The target is a putative transcriptional regulator from Actinomycetes.

Target sequence: MTQGPAPQRDEQQVSAWIERFASTLMASGFPRMPARVFVALESSDSGRMTAAELAERLQISPAAVSGAVRYLAGINMIRREREPGSRRDYYYLPDNVWQEVITRRDQLLARWQEDLREGMRAVGPDTPAGRRIADTLDFYVFMGEEVPNIVKRWQERRAARTRNAPHPDPTPPPHTTPTPPAKAG

Starting minibinder sequence: SEDEEFIEEQEKNLDKFLKENPQFEKHKDFMRELLRFALKENIELFKKFSFQKIIFFVKTLFEIFILMLNN

Modelled complex:
Amino acid sequence: MTQGPAPQRDEQQVSAWIERFASTLMASGFPRMPARVFVALESSDSGRMTAAELAERLQISPAAVSGAVRYLAGINMIRREREPGSRRDYYYLPDNVWQEVITRRDQLLARWQEDLREGMRAVGPDTPAGRRIADTLDFYVFMGEEVPNIVKRWQERRAARTRNAPHPDPTPPPHTTPTPPAKAG
Amino acid sequence: SEDEEFIEEQEKNLDKFLKENPQFEKHKDFMRELLRFALKENIELFKKFSFQKIIFFVKTLFEIFILMLNN
Repeated sequence: MTQGPAPQRDEQQVSAWIERFASTLMASGFPRMPARVFVALESSDSGRMTAAELAERLQISPAAVSGAVRYLAGINMIRREREPGSRRDYYYLPDNVWQEVITRRDQLLARWQEDLREGMRAVGPDTPAGRRIADTLDFYVFMGEEVPNIVKRWQERRAARTRNAPHPDPTPPPHTTPTPPAKAG
Repeated sequence: SEDEEFIEEQEKNLDKFLKENPQFEKHKDFMRELLRFALKENIELFKKFSFQKIIFFVKTLFEIFILMLNN
């Protein structure tokens, strides 16, 4: 019997993790079935699942799977592929799904910046409310500029550590859905 | 130093945040590492922002890095 360094899958713990992460995404506004499908795909060893496999894994109807995958495809967080010579489609996360998350966030930040500029004009830029809006706008401009830079710097730092140290297993933390700051107060 | 004092203050604020947000508690060491890294990259600009803005920035990094580590 061979003991590898990677732990063996525990399907009950994987299922519990799927539900916990999906609930975290829902708390941030992500719809329930898309959140569950996304996390199930992320947890799969093959990185891909058919609609039937998703329905079985999540114990949901084919219609619920169809709705969820349409939602995820519409925001570029999954891909669909038909196996040659097969009637089955399968779904997978794009290789750089984190790039799509950054792109989507950048689009949201741009929309939030425009809304804040309009709000600042409406309340008057030289009022206390206008100054608070301007401070928030400053932060989102900074964020849009610096998140990509910090991500790049972090990746470079970790690559250097991996070359110089034993390769650690990363711990998967729970997901959170980005919270749009433009929610009415 | 003044910079290190600011960072330590934000780490105390992070500890308080983590107690109130158990979904992040399991990853407090990673969250602390992200916080220190982000602050050190732009310390003077972060000094202008409230902790609510700082933690929003760190949560954004956390979400991005989770996707990278899982893919």

Every structure here is computed, and every verdict on binding comes from a prediction of the interface, not a measurement.

## Round 1: Positions 42 and 46

The binder takes two mutations, asparagine 42 to leucine in a loop and phenylalanine 46 to arginine in helix 3. Both original residues rest against target Phe142, and Asn42 also meets target Glu146.

The predicted effect is negative, so the starting design remains the current lead. The variant has no reliable placement on the target. Trading an aromatic ring for a charge beside Phe142 may be costly, but either mutation could be responsible.

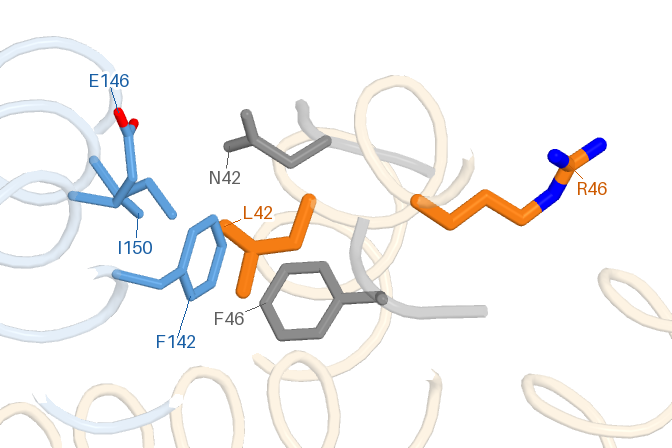
Asparagine 42 to leucine and phenylalanine 46 to arginine, overlaid on the earlier pose near target Phe142, Glu146 and Ile150, with old side chains gray, new ones orange and target residues blue. These views use one predicted model apiece and draw its polar contacts as dashes; the discussion ignores those that don't recur across predictions.

## Round 2: Positions 34 and 45

Leucine 34 to proline changes a helix 2 contact with target Trp154, and leucine 45 to valine changes a helix 3 contact with target Phe142.

The pair is expected to reduce affinity and is dropped. No dependable binding arrangement emerges. Proline is the likelier culprit, since it cannot donate the backbone hydrogen bond a helix needs.

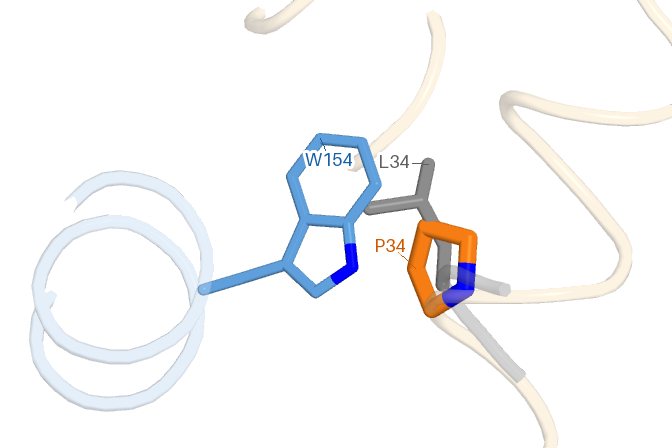
Leucine 34 to proline, beside target Trp154.

## Round 3: Positions 41 and 65

Next come glutamate 41 to aspartate in helix 2 and phenylalanine 65 to serine in helix 4. Glu41 touches target Ile150 and forms a salt bridge with Arg153, while Phe65 covers target Val151 and Trp154.

The modelled interface deteriorates sharply, and the current lead stands. The variant's position is uncertain. Serine probably leaves a hydrophobic patch uncovered, and the shorter aspartate may reach its partners poorly.

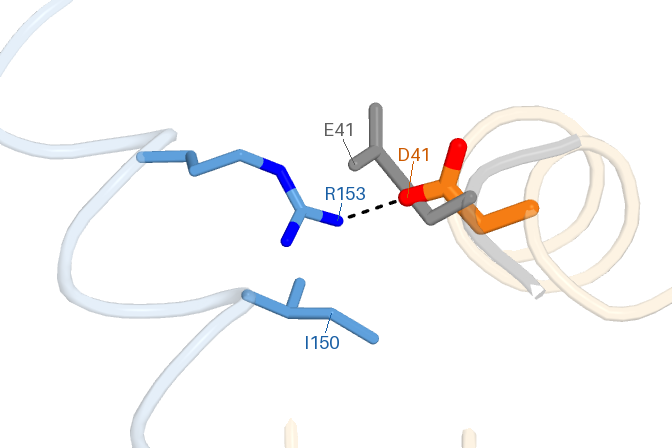
Glutamate 41 to aspartate, near target Ile150 and Arg153.

## Round 4: Positions 63 and 68

Helix 4 receives glutamate 63 to aspartate and methionine 68 to isoleucine. Glu63 pairs with the charge of target Arg105, and Met68 lies against target Trp98, Val151 and Gln155.

Predicted affinity is essentially unchanged, and neither mutation is kept. The binder shifts, with Asp63 retaining the salt bridge and adding a hydrogen bond to target Ser28, while Ile68 only grazes target Val151 and Gln155. Gains and losses may cancel.

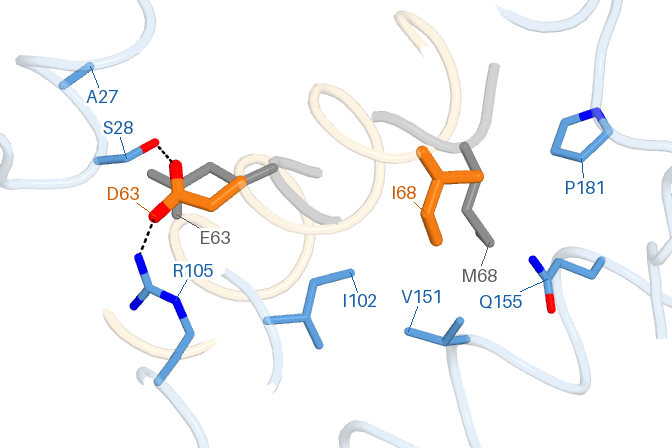
Glutamate 63 to aspartate and methionine 68 to isoleucine, among target Ser28, Arg105, Val151 and Gln155.

## Round 5: Positions 26 and 45

Lysine 26 to proline alters a loop residue with no lasting target contact. Leucine 45 to lysine alters a helix 3 neighbor of target Phe142.

Together they are expected to help, and this variant becomes the current lead. Lys45 still touches Phe142, presumably through its hydrocarbon stem. Pro26 makes no stable contact itself, but nearby binder residues Gln23 and Phe24 now meet target Ala27. Proline may steady that loop, although its contribution is not isolated.

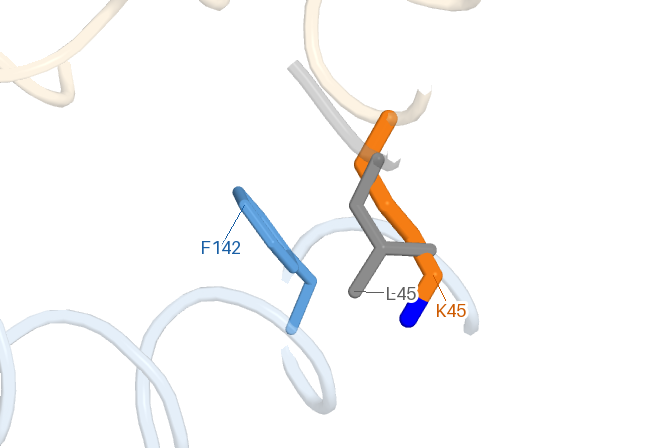
Leucine 45 to lysine, beside target Phe142.

## Round 6: Positions 62 and 65

The mutations are phenylalanine 62 to leucine and phenylalanine 65 to methionine, both in helix 4. Phe62 has no consistent partner, whereas Phe65 contacts target Val151 and Trp154.

The predicted effect is neutral, leaving the current lead in place. Leu62 brushes target Thr24, and Met65 keeps both of the ring's partners. Set beside the serine in round 3, this suggests that hydrophobic bulk matters more than aromaticity at position 65.

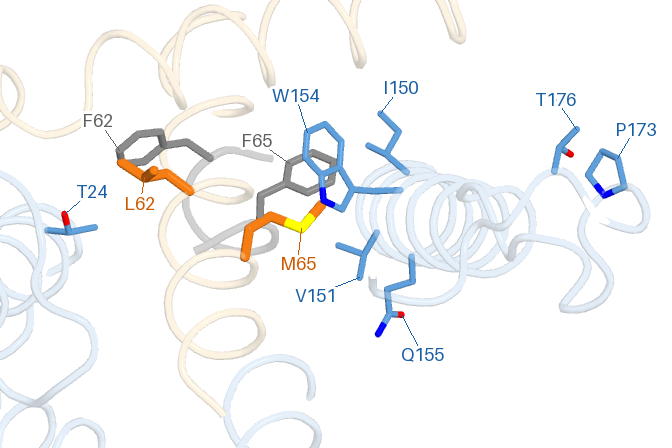
Phenylalanine 65 to methionine and phenylalanine 62 to leucine, with target Thr24, Val151 and Trp154.

## Round 7: Positions 27 and 64

This round combines histidine 27 to methionine, in a loop that skims target Thr24, with isoleucine 64 to histidine, where helix 4 meets target Val151.

These mutations are expected to hurt and are discarded. Met27 holds no contact, His64 lies against target Ile102 and Val147, and binder Gln23 loses target Ala27. A polar ring among those hydrophobic side chains is a plausible cost.

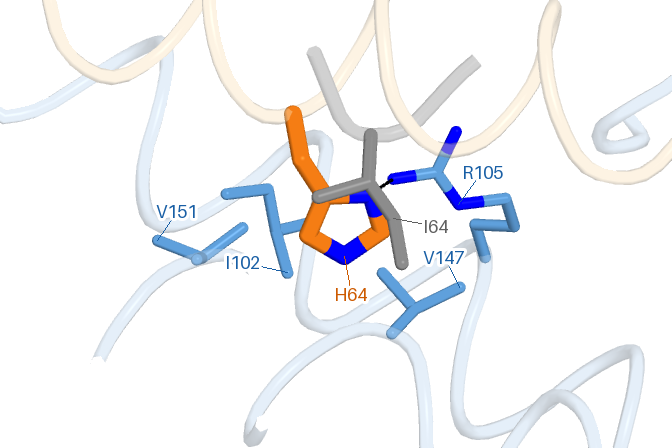
Isoleucine 64 to histidine, among target Ile102, Val147 and Val151.

## Round 8: Positions 23 and 62

Glutamine 23 to arginine changes a loop contact with target Ala27. It comes with phenylalanine 62 to leucine, at the helix 4 position that lacks a regular partner.

The modelled interface is about as good as before, so the current lead stays. Arg23 only skims target Ser23, Met26 and Ala27, and Leu62 grazes target Ser28. Such glancing contacts probably contribute little.

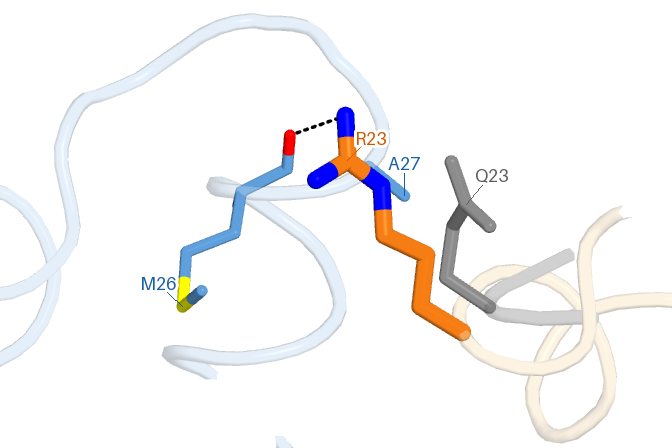
Glutamine 23 to arginine, near target Met26 and Ala27.

## Round 9: Positions 61 and 70

In helix 4, leucine 61 to methionine accompanies asparagine 70 to isoleucine. Leu61 sits against target Val147 and Ile150, and Asn70 lightly touches target Phe21.

The combination is expected to reduce affinity and is not retained. Met61 keeps Ile150 but loses Val147, while Ile70 settles against target Phe21 and Glu42. A poorer fit at position 61 may outweigh the added contact at the helix tip.

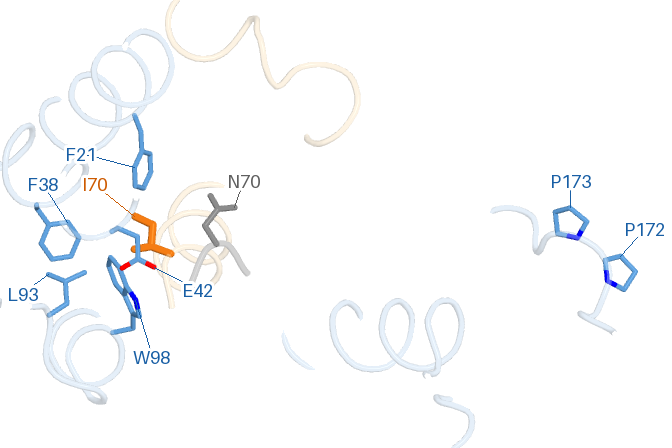
Asparagine 70 to isoleucine, with target Phe21, Phe38, Glu42 and Trp98.

## Round 10: Positions 24, 30 and 46

Three aromatic residues change: phenylalanine 24 to tyrosine in a loop, phenylalanine 30 to leucine in helix 2, and phenylalanine 46 to lysine in helix 3. They contact target Ala27, Trp154 and Phe142, respectively.

The predicted effect is strongly negative, and none is kept. The binder cannot be placed with confidence. As in round 1, a positive charge replaces Phe46, which hints that this ring matters, though both rounds include other mutations.

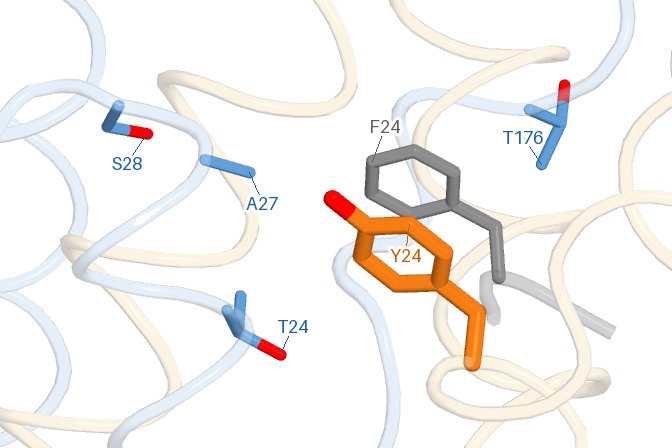
Phenylalanine 24 to tyrosine, near target Thr24, Ala27 and Ser28.

## Round 11: Positions 37, 41 and 53

Phenylalanine 37 to methionine and glutamate 41 to methionine in helix 2 join lysine 53 to isoleucine in helix 4. Phe37 spans target Ile150, Arg153, Trp154 and Arg157. Glu41 shares the first two partners, and Lys53 touches target Phe139.

This set is expected to hurt badly, so the current lead holds. There is no trustworthy pose to inspect. Losing the broad face of Phe37 is one reasonable explanation, but the three effects cannot be separated.

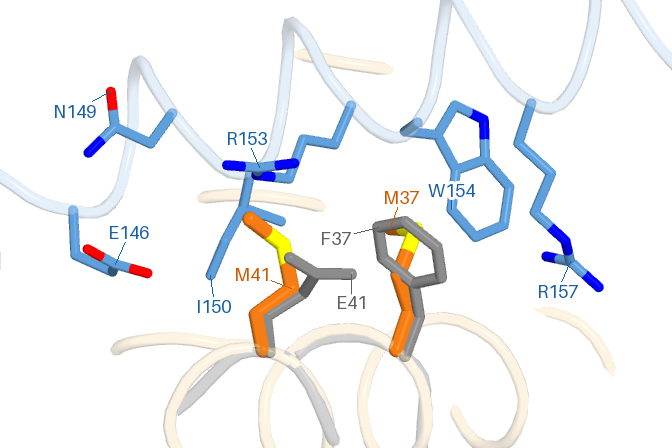
Phenylalanine 37 to methionine and glutamate 41 to methionine, overlaid on the earlier pose near target Ile150, Arg153, Trp154 and Arg157.

## Round 12: Positions 34, 41 and 69

Helix 2 takes leucine 34 to isoleucine and glutamate 41 to arginine, and helix 4 takes leucine 69 to lysine. Leu34 contacts target Trp154, Glu41 touches target Ile150 and pairs with Arg153, and Leu69 just reaches target Arg158.

The modelled interface improves, and all three enter the current lead. Ile34 and Lys69 keep their predecessors' contacts. Arg41 still lies against Ile150 and Arg153, but neighboring positive charges now replace the salt bridge. These contacts do not explain the gain.

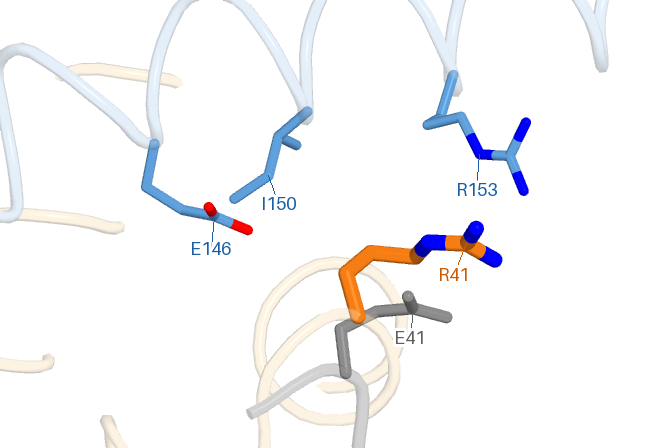
Glutamate 41 to arginine, with target Glu146, Ile150 and Arg153.

## Round 13: Positions 56, 61 and 70

The mutations all fall in helix 4: phenylalanine 56 to alanine, leucine 61 to phenylalanine and asparagine 70 to glycine. Phe56 contacts target Phe139 and Met143, Leu61 meets target Val147 and Ile150, and Asn70 touches target Phe21.

Affinity is expected to fall steeply, and the variant is set aside. No convincing complex is predicted. Alanine may leave a cavity, phenylalanine may crowd a site suited to leucine, and glycine may loosen the helix end.

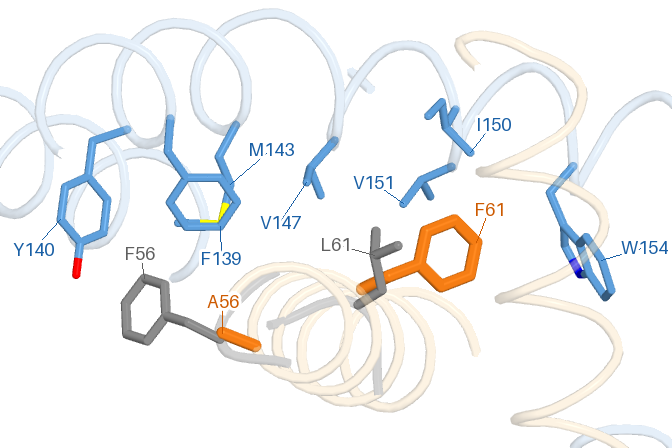
Leucine 61 to phenylalanine and phenylalanine 56 to alanine, among target Phe139, Met143, Val147 and Ile150.

## Round 14: Positions 24 and 53

Phenylalanine 24 to leucine changes a loop contact with target Ala27, and lysine 53 to leucine changes a helix 4 contact with target Phe139.

The pair is expected to enhance affinity and joins the current lead. Both leucines keep those partners, and binder Arg41 gains a salt bridge with target Glu146. Leucine plausibly suits the nonpolar Phe139 ring better than lysine does, though either mutation could supply the benefit.

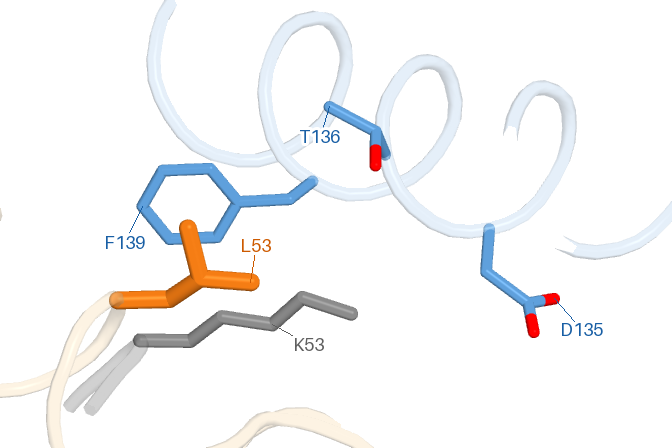
Lysine 53 to leucine, near target Asp135, Thr136 and Phe139.

## Round 15: Positions 53, 63 and 68

Helix 4 now receives leucine 53 to isoleucine, glutamate 63 to asparagine and methionine 68 to arginine. Leu53 touches target Phe139. Glu63 meets target Ser28, Phe30 and Val101 and forms a salt bridge with Arg104, while Met68 contacts target Trp98, Gln155 and Arg158.

The modelled interface deteriorates severely, and the current lead is retained. Ile53 keeps Phe139. Asn63 hydrogen-bonds to Ser28 but lacks the salt bridge, and Arg68 finds no stable partner. Round 4 tolerates an acid at 63 with a hydrophobic residue at 68, so abandoning one or both of those chemistries may be the problem.

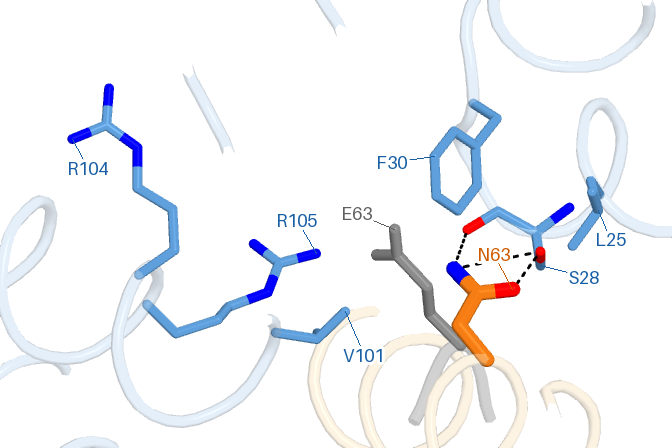
Glutamate 63 to asparagine, with target Ser28, Phe30, Val101 and Arg104.

## Round 16: Positions 24 and 41

Leucine 24 to phenylalanine and arginine 41 to glutamate restore two starting residues. In its loop, Leu24 touches target Ala27. In helix 2, Arg41 pairs with target Glu146 and lies beside Arg153.

The predicted effect is negative, and neither reversal is adopted. Phe24 meets target Arg20 instead, and Glu41 regains its salt bridge with Arg153. Binder His27, Phe49 and Phe56 lose contacts with target Thr24, Asp138 and Trp112, respectively. These scattered losses suggest a poorer overall fit despite the sensible local charge pair.

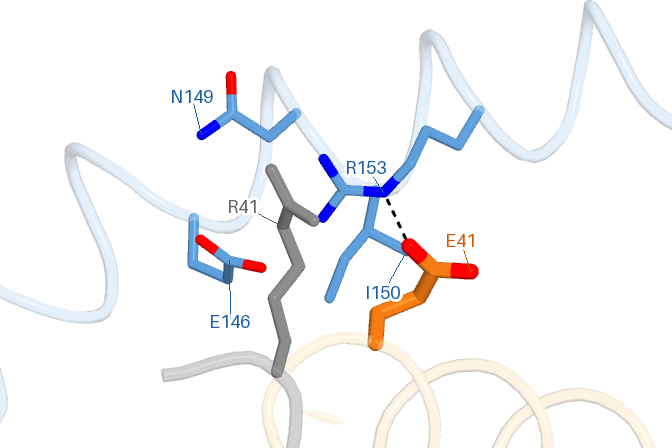
Arginine 41 to glutamate, near target Glu146, Ile150 and Arg153.

## The final design

The best design overall comes from round 14, and its predicted interface is far better than the starting one. It carries Leu24, Pro26, Ile34, Arg41, Lys45, Leu53 and Lys69.

Final sequence: SEDEEFIEEQEKNLDKFLKENPQLEPHKDFMREILRFALKRNIEKFKKFSFQLIIFFVKTLFEIFILMKNN

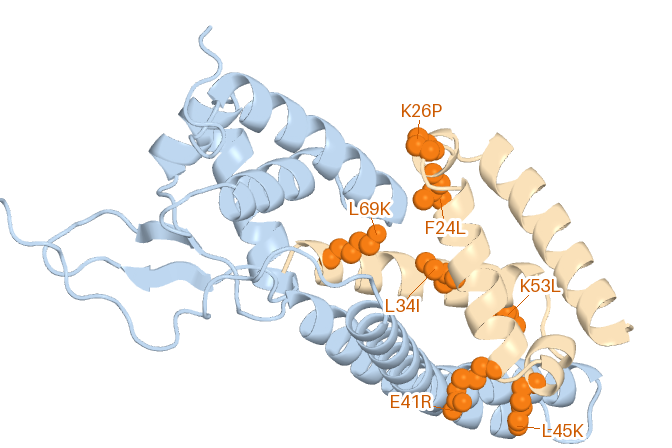
The whole final complex, with the target pale blue, the binder pale orange and side chains that differ from the start as orange spheres.

The predictions favor a broad hydrophobic face laid against the target's helices. On binder helix 4, Leu53, Phe56 and Phe57 cover the region around target Phe139 and Met143. Binder Leu61, Ile64 and Phe65 follow the surface from target Val147 to Trp154, and binder Leu67 and Met68 meet target Trp98. From helix 2, binder Phe30, Ile34 and Phe37 gather around target Trp154, while binder Phe46 and Phe49 contact target Phe142.

Because every round combines mutations, preferences at single binder positions remain inferences. The predictions favor keeping aromatic rings at 30, 37, 46 and 56, leucine at 24, 53 and 61, and hydrophobic side chains at 34, 64, 65 and 68. Charges suit the margins, where binder Glu33 pairs with target Arg157 and Arg161, binder Arg41 with target Glu146, and binder Glu63 with target Arg104. Positions 23 and 62 appear tolerant, and proline is compatible with the loop at 26.

The predictions disfavor variants that put proline inside helix 2, shrink the large side chains at 56 or 65 to very small ones, remove the acid at 63, or introduce polar or charged groups at 46, 64 or 68.